Design rounds on a minibinder against a Sphingomonas SAM-dependent methyltransferase

Target, the SAM-dependent methyltransferase from Sphingomonas: MRHRCAVRIVDADCACGTMLIAAVRYAREIGFTAIEGRGIDGSPMLIGRARAAAARLRDPAIGLSFEVADVIEAMAVEADAPADIVLWHGDRPGDDHPGLRASLAAAGDRIIDGRRPRGTKVLAA

Starting binder: RRRRLEELLEYGENEELSDEELEEFVREQRDRFFSEEPDDEEAEVIDKLFERLIERILRRFRRQ

Predicted starting complex, target first:
Amino acid sequence: MRHRCAVRIVDADCACGTMLIAAVRYAREIGFTAIEGRGIDGSPMLIGRARAAAARLRDPAIGLSFEVADVIEAMAVEADAPADIVLWHGDRPGDDHPGLRASLAAAGDRIIDGRRPRGTKVLAA
Amino acid sequence: RRRRLEELLEYGENEELSDEELEEFVREQRDRFFSEEPDDEEAEVIDKLFERLIERILRRFRRQ
């Protein structure tokens, strides 16, 4: 009986990294031995916080990196070697880029999409 | 309402749900709470549900 031992997770709008860090720690806890996580966000301040938080995680099975990048460009780079899991939170204004869904789908085998429907904004107008 | 939030977390841990069913559940809860401007406690529960979904998917990858 064989269990998968490696996983790569990309968080396409990682903010300060809390969710991605929790995900890689959980992957380690349940027995993965080669865990890669990559967080992308457009805010240098949030990425700085993410890197600081990741520096506290000292586990040789876990490789974390955080980069300031445009999501469309970053997902195109990931498409050359797609991730196992792509996270998209979709909880910040301006997240409705044309072609975003196609970019996420090219970047990973499994997309976990937590987006709010944008229809609730119409109630205010 | 806070005790109902704990019940939502317990439901999200139901292993008989498929990954797609759990994902739909999480999205529905996020839609419901965000349409009414969630307070800090509701936002925290929503984040926990998303975390539980990720954990569920990782467990399934581990098994396969």
């Amino acid at each position: 009986m064989r269990h998968r031992c490696a996983v790569r997770i990309v968080d396409a709008d990682c903010a300060c990294g809390t969710m991605l860090i929790a995900a890689v720690r959980y992957a380690r806890e349940i027995g993965f031995t080669a865990i890669e996580g990559r967080g992308i966000d457009g805010s240098p301040m949030l990425i700085g916080r993410a890197r600081a938080a990741a520096a506290r995680l000292r586990d040789p099975a876990i490789g974390l990196s955080f980069e300031v990048a445009d999501v469309i460009e970053a997902m195109a780079v990931e498409a050359d070697a797609p991730a196992d899991i792509v996270l998209w939170h979709g909880d910040r204004p301006g997240d409705d880029h044309p072609g975003l869904r196609a970019s996420l789908a090219a970047a990973g085998d499994r997309i976990i999409d937590g987006r709010r429907p944008r229809g609730t904004k119409v109630l205010a107008a | 309402r806070r005790r109902r939030l704990e019940e939502l977390l317990e439901y999200g841990e139901n292993e008989e749900l498929s990954d797609e069913e759990l994902e739909e559940f999480v999205r529905e809860q996020r839609d419901r709470f965000f349409s009414e401007e969630p307070d800090d406690e509701e936002a925290e529960v929503i984040d926990k549900l998303f975390e539980r979904l990720i954990e569920r998917i990782l467990r399934r990858f581990r098994r396969q």

All structures and outcomes here were computed, and none was confirmed by experiment.

Round 1. In the binder's p.Ile54Phe/p.Glu55Asp variant, predicted recognition of the target was far poorer than for the starting design, which remained the incumbent. Ile54 had rested against target Met19, Leu87 and Ile112, and Glu55 against target Tyr26. The variant could not be placed reliably. A phenyl ring may have crowded the hydrophobic patch, or the shorter aspartate may have weakened the helix.

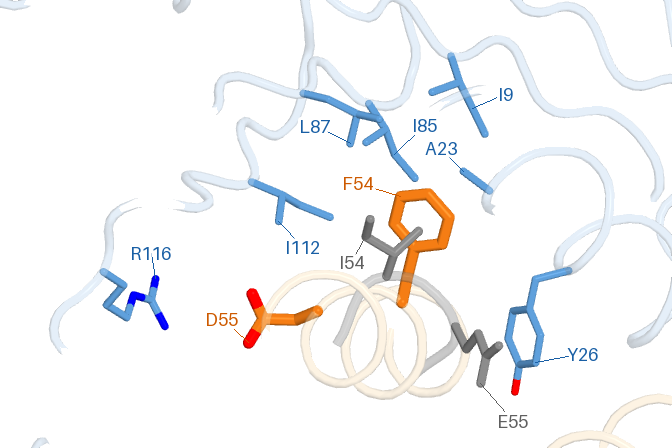
Binder p.Ile54Phe/p.Glu55Asp near target Tyr26, Leu87 and Ile112, with old side chains gray, new ones orange and target residues blue. Throughout, dashed lines are the polar contacts of just the one model drawn; the discussion ignores those that don't recur across predictions.

Round 2. Under p.Phe50Val, predicted affinity went down, and the change was dropped. Phe50, in binder helix 3, had spanned target Met19, His89, Ile112 and Gly114, whereas valine reached only Met19 and was probably too small for the site. Binder Glu23 and Arg30 also lost hydrogen bonds to the target backbone, and Arg30 lost its salt bridge to target Asp91.

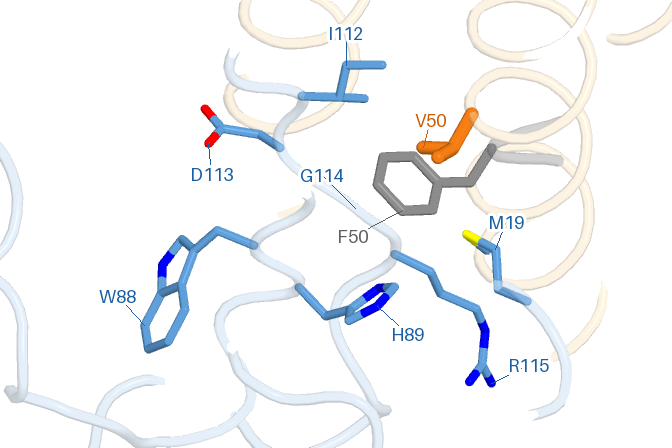
Binder p.Phe50Val among target Met19, His89, Ile112 and Gly114.

Round 3. Following p.Asp19Ser, the target was expected to be bound about as well as by the incumbent, which stayed. Both side chains at this helix 2 position only grazed target Arg110. The polar bonds lost in round 2 vanished here too, suggesting that the earlier setback came mainly from losing the ring.

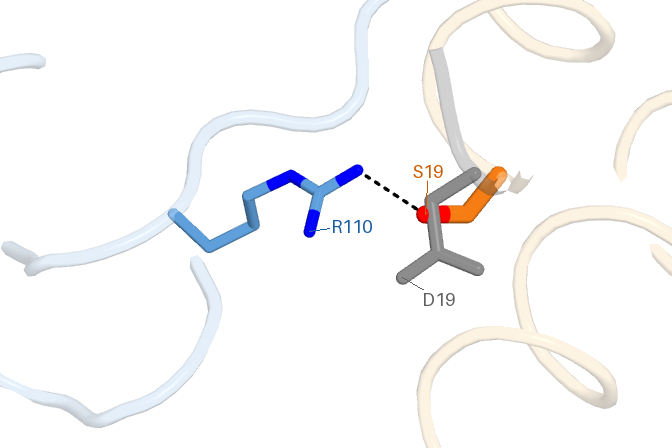
Binder p.Asp19Ser beside target Arg110.

Round 4. The entry for p.Glu23Arg/p.Arg59Lys was a predicted regression, and the incumbent stood. In binder helix 2, Glu23 had formed a salt bridge with target Arg110, while in helix 3, Arg59 had hydrogen-bonded to target Tyr26. No dependable arrangement emerged for the variant. Repulsion between the new arginine and target Arg110 was plausible, but the lysine could also have contributed.

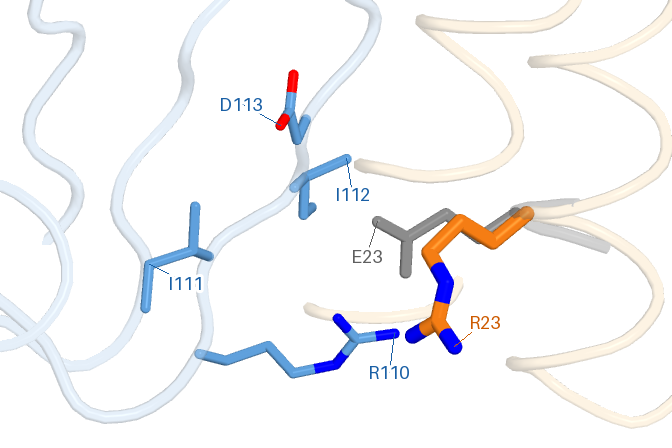
Binder p.Glu23Arg, overlaid on the earlier design's pose, near target Arg110 and Asp113.

Round 5. The change p.Glu23Gln seemed to enhance modelled affinity and gave a new incumbent. Glutamate had paired with target Arg110 and bonded to the backbone of target Asp113. Glutamine hydrogen-bonded to both residues and to the backbone of target Ile111. A neutral amide both donates and accepts hydrogen bonds, which probably suited this stretch of mixed charge. Salt bridges also appeared from binder Glu24, Arg27 and Asp31 to target Arg116, Asp113 and Arg115, respectively, although Arg27 lost a bond to the target backbone.

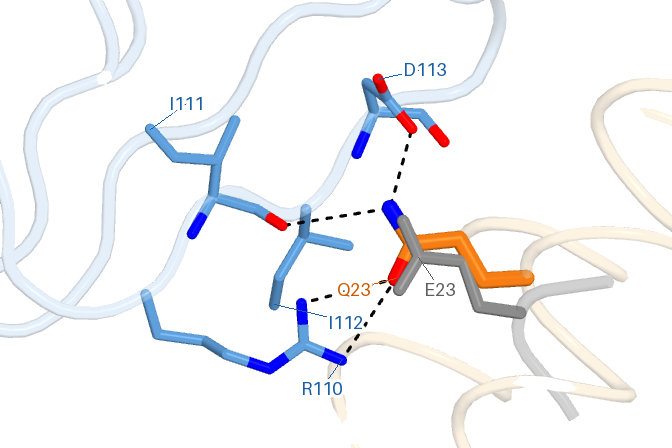
Binder p.Glu23Gln alongside target Arg110, Ile111 and Asp113.

Round 6. In the p.Arg30Leu variant, computed recognition was much poorer, and the change was discarded. Arg30, in binder helix 2, had lain along target Gly114 and Arg115 and hydrogen-bonded to the backbone of target His89. With leucine, the binder's placement was uncertain. A shorter, wholly nonpolar side chain may have been a poor match for these polar loops.

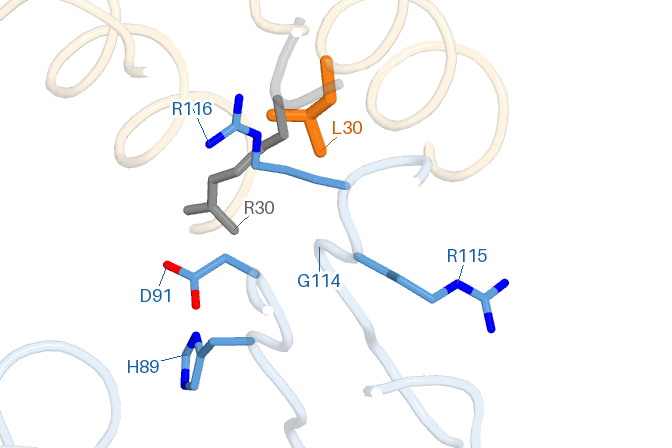
Binder p.Arg30Leu near target His89, Gly114 and Arg115.

Round 7. Under p.Glu51Asp/p.Arg59Ile, expected affinity went down, so neither helix 3 change was kept. Glu51 had leaned on target Met19, which the shorter aspartate hardly reached. Ile59 still met target Tyr26 but could not supply arginine's hydrogen bond. Either loss could have accounted for the decline.

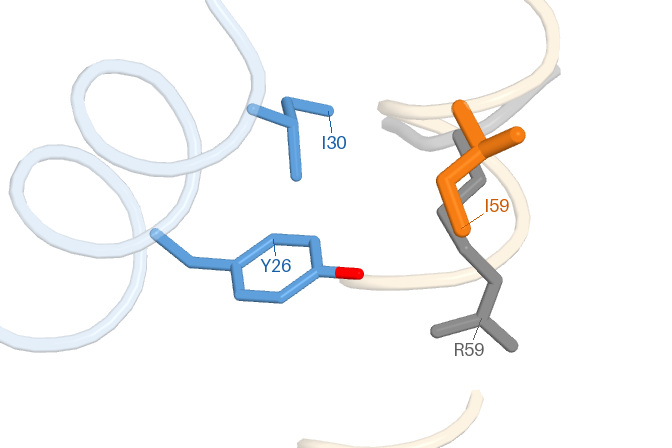
Binder p.Arg59Ile beside target Tyr26 and Ile30.

Round 8. Following p.Arg30Tyr/p.Glu55Gln, the target was predicted to be bound better than by the incumbent, and both changes were carried forward. Tyr30 gave up the bond to target His89 but still covered target Gly114 and Arg115, and Gln55 stayed against target Tyr26. Binder Asp47 gained contact with target Met19, while binder Asp31 lost its salt bridge. Tyrosine may have offered more reach and surface than leucine, without arginine's positive charge beside target Arg115, but neither change was tested alone.

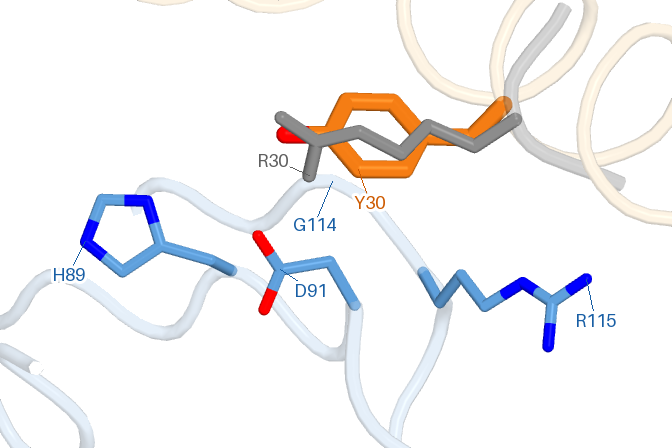
Binder p.Arg30Tyr with target His89, Asp91, Gly114 and Arg115.

Round 9. The entry for p.Val26Ala/p.Leu58Val was a large predicted regression, and the pair was rejected. Val26, in binder helix 2, had merely brushed target Gly114, whereas Leu58, in helix 3, had nestled against target Tyr26, Ala27 and Ile85. The variant yielded no trustworthy complex. Both changes removed hydrophobic bulk, which may have left gaps at the interface or within the binder.

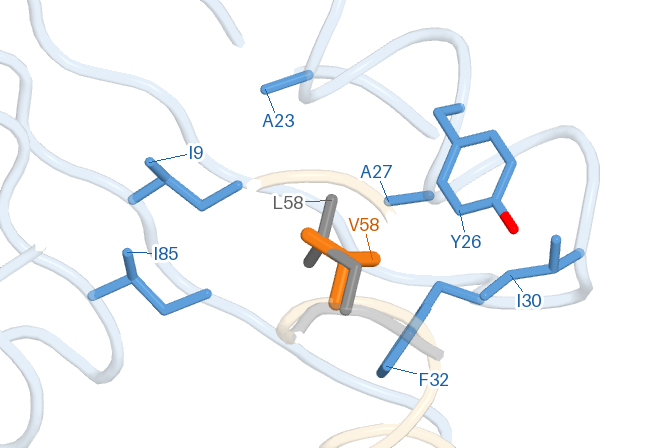
Binder p.Leu58Val among target Tyr26, Ala27 and Ile85.

Round 10. The change p.Phe50Trp seemed to diminish modelled affinity sharply and was not kept. Tryptophan retained phenylalanine's contacts with target His89, Ile112, Asp113 and Gly114 but lost target Met19. Elsewhere, binder Tyr30 and Pro38 came against target Pro117, and the salt bridge from binder Glu24 to target Arg116 broke. The larger ring probably disturbed the surrounding fit. Taken with the valine result, this suggested a site sized for phenylalanine.

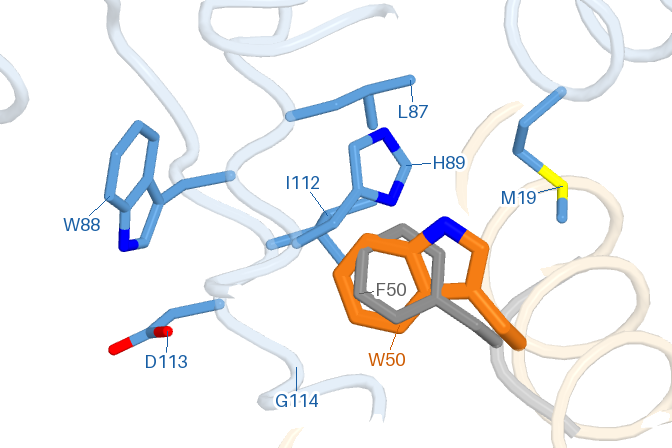
Binder p.Phe50Trp among target Met19, His89, Ile112 and Gly114.

Round 11. In the p.Phe34Leu/p.Arg52Ile variant, predicted recognition was better, and it became the incumbent. Leu34, in binder helix 2, touched target Asp91 and Arg115 as phenylalanine had, and position 52, in helix 3, made no lasting target contact before or after. Binder Phe50 gained target Leu87, while binder Gln23 lost its hydrogen bond to target Arg110. The contacts at the changed positions did not explain the gain.

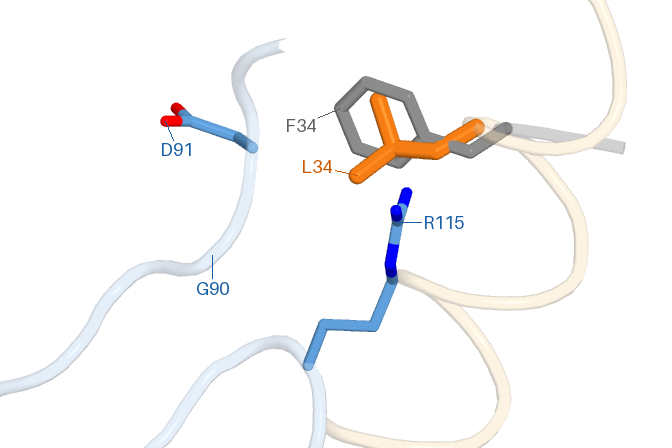
Binder p.Phe34Leu near target Gly90, Asp91 and Arg115.

Round 12. Under p.Ile54Gln/p.Phe61Met, computed affinity fell steeply, and the incumbent stayed. Gln54 kept isoleucine's contacts with target Leu87 and Ile112 but lost target Met19. Further along helix 3, Met61 kept target Asp84 and Ile85 but lost the ring's contact with target Arg4. A polar amide on a hydrophobic patch and the removal of a broad aromatic face were both plausible costs.

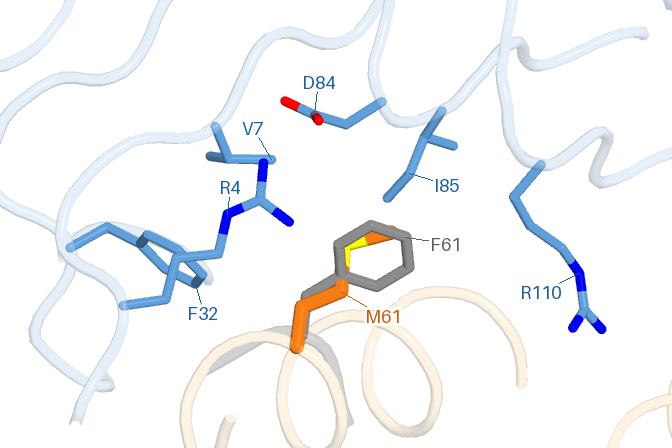
Binder p.Phe61Met beside target Arg4, Asp84 and Ile85.

Round 13. Following p.Tyr11Arg/p.Asp47Glu, the target was expected to be bound far worse than by the incumbent, and the pair was dropped. Position 11, in binder helix 1, had no persistent target contact with either residue. In helix 3, Glu47 stayed on target Met19 and escaped aspartate's closeness to the like-charged target Asp91. These contacts did not explain the decline. Binder Leu34 and Phe50 did lose target Asp91 and Leu87, respectively, perhaps reflecting a disturbed helical bundle.

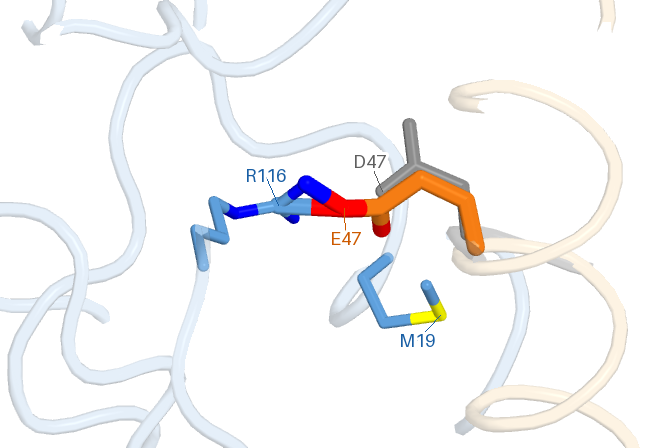
Binder p.Asp47Glu with target Met19 and Arg116.

Round 14. The entry for p.Gly12Ala/p.Glu20Asp showed essentially no predicted difference from the incumbent, which was retained. Position 12, in binder helix 1, had no steady partner on the target in either form. In helix 2, Glu20 had also lacked one, and Asp20 only skimmed target Arg110. Both positions appeared peripheral.

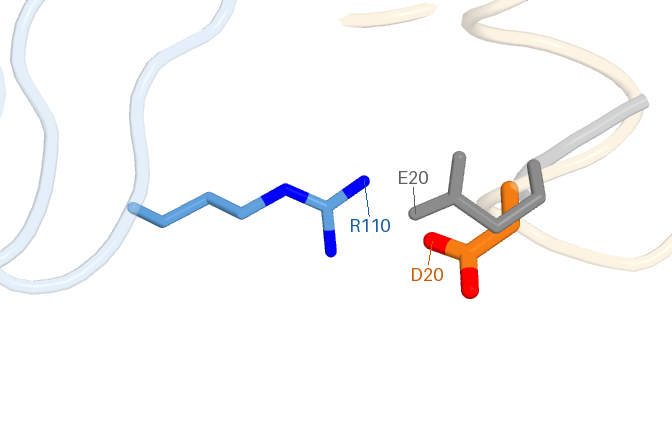
Binder p.Glu20Asp beside target Arg110.

Round 15. The pair p.Gln55Glu/p.Phe61Arg seemed to diminish predicted affinity greatly and was discarded. Arg61 held none of phenylalanine's contacts with target Arg4, Asp84 and Ile85. The binder shifted, with position 55 leaving target Tyr26 for a salt bridge to target Arg110, and binder Gln23 and Glu24 losing their bonds to target Asp113 and Arg116. Earlier incumbents had accommodated Glu55, so a charge in place of the ring was the likelier cause, though it was not isolated.

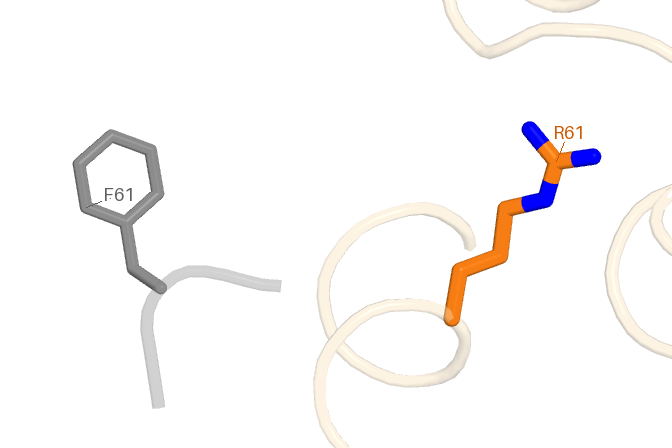
Binder p.Phe61Arg, with the old binder laid onto the new pose and no target residue near enough to draw.

Round 16. In the p.Tyr30Asn/p.Ile57Met variant, modelled recognition was far poorer, and the incumbent stood. Asn30 hydrogen-bonded to the backbone of target His89 and Gly114 but no longer covered target Arg115. Met57, in helix 3, met target Ile85, Arg110 and Ile112 as isoleucine had, while binder Ile54 lost target Ile112. The new hydrogen bonds apparently did not offset the altered packing, though either change could have been responsible.

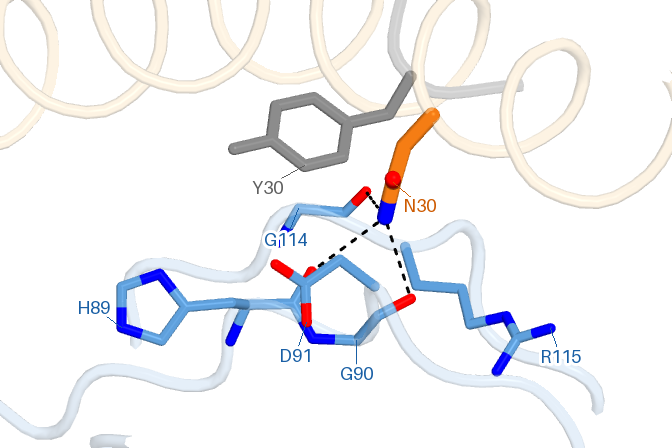
Binder p.Tyr30Asn near target His89, Gly114 and Arg115.

The best design was the incumbent from round 11, carrying p.Glu23Gln/p.Arg30Tyr/p.Phe34Leu/p.Arg52Ile/p.Glu55Gln. Its predicted binding was far better than that of the starting design, and its interface was modelled with confidence.

Final binder: RRRRLEELLEYGENEELSDEELQEFVREQYDRFLSEEPDDEEAEVIDKLFEILIQRILRRFRRQ

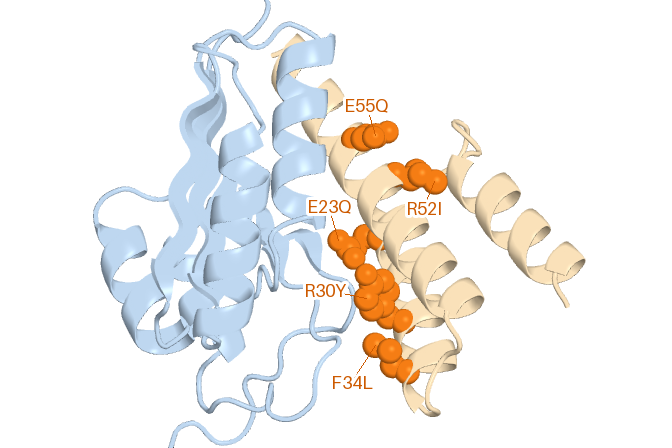
The final complex, with the target pale blue, the binder pale orange and side chains that differ from the start as orange spheres.

Overall, the predictions favored a hydrophobic face on binder helix 3. Phe50, Leu53 and Ile54 covered the patch around target Met19, Leu87 and Ile112, while Ile57, Leu58 and Phe61 gathered around target Ile85. Beside them, binder Arg59 hydrogen-bonded to target Tyr26, and binder Arg62 to the backbone of target Arg4, Ile30 and Gly31. On helix 2, they favored a neutral amide at 23 and a long or aromatic side chain at 30 lying along target Gly114 and Arg115, with binder Glu24 and Arg27 pairing with target Arg116 and Asp113.

The clearest things to avoid were valine or tryptophan at binder position 50 and leucine at 30. On the weaker evidence of paired changes, the predictions also disfavored arginine at 23, an aromatic or polar residue at 54, a smaller one at 58, and replacement of Arg59 or Phe61.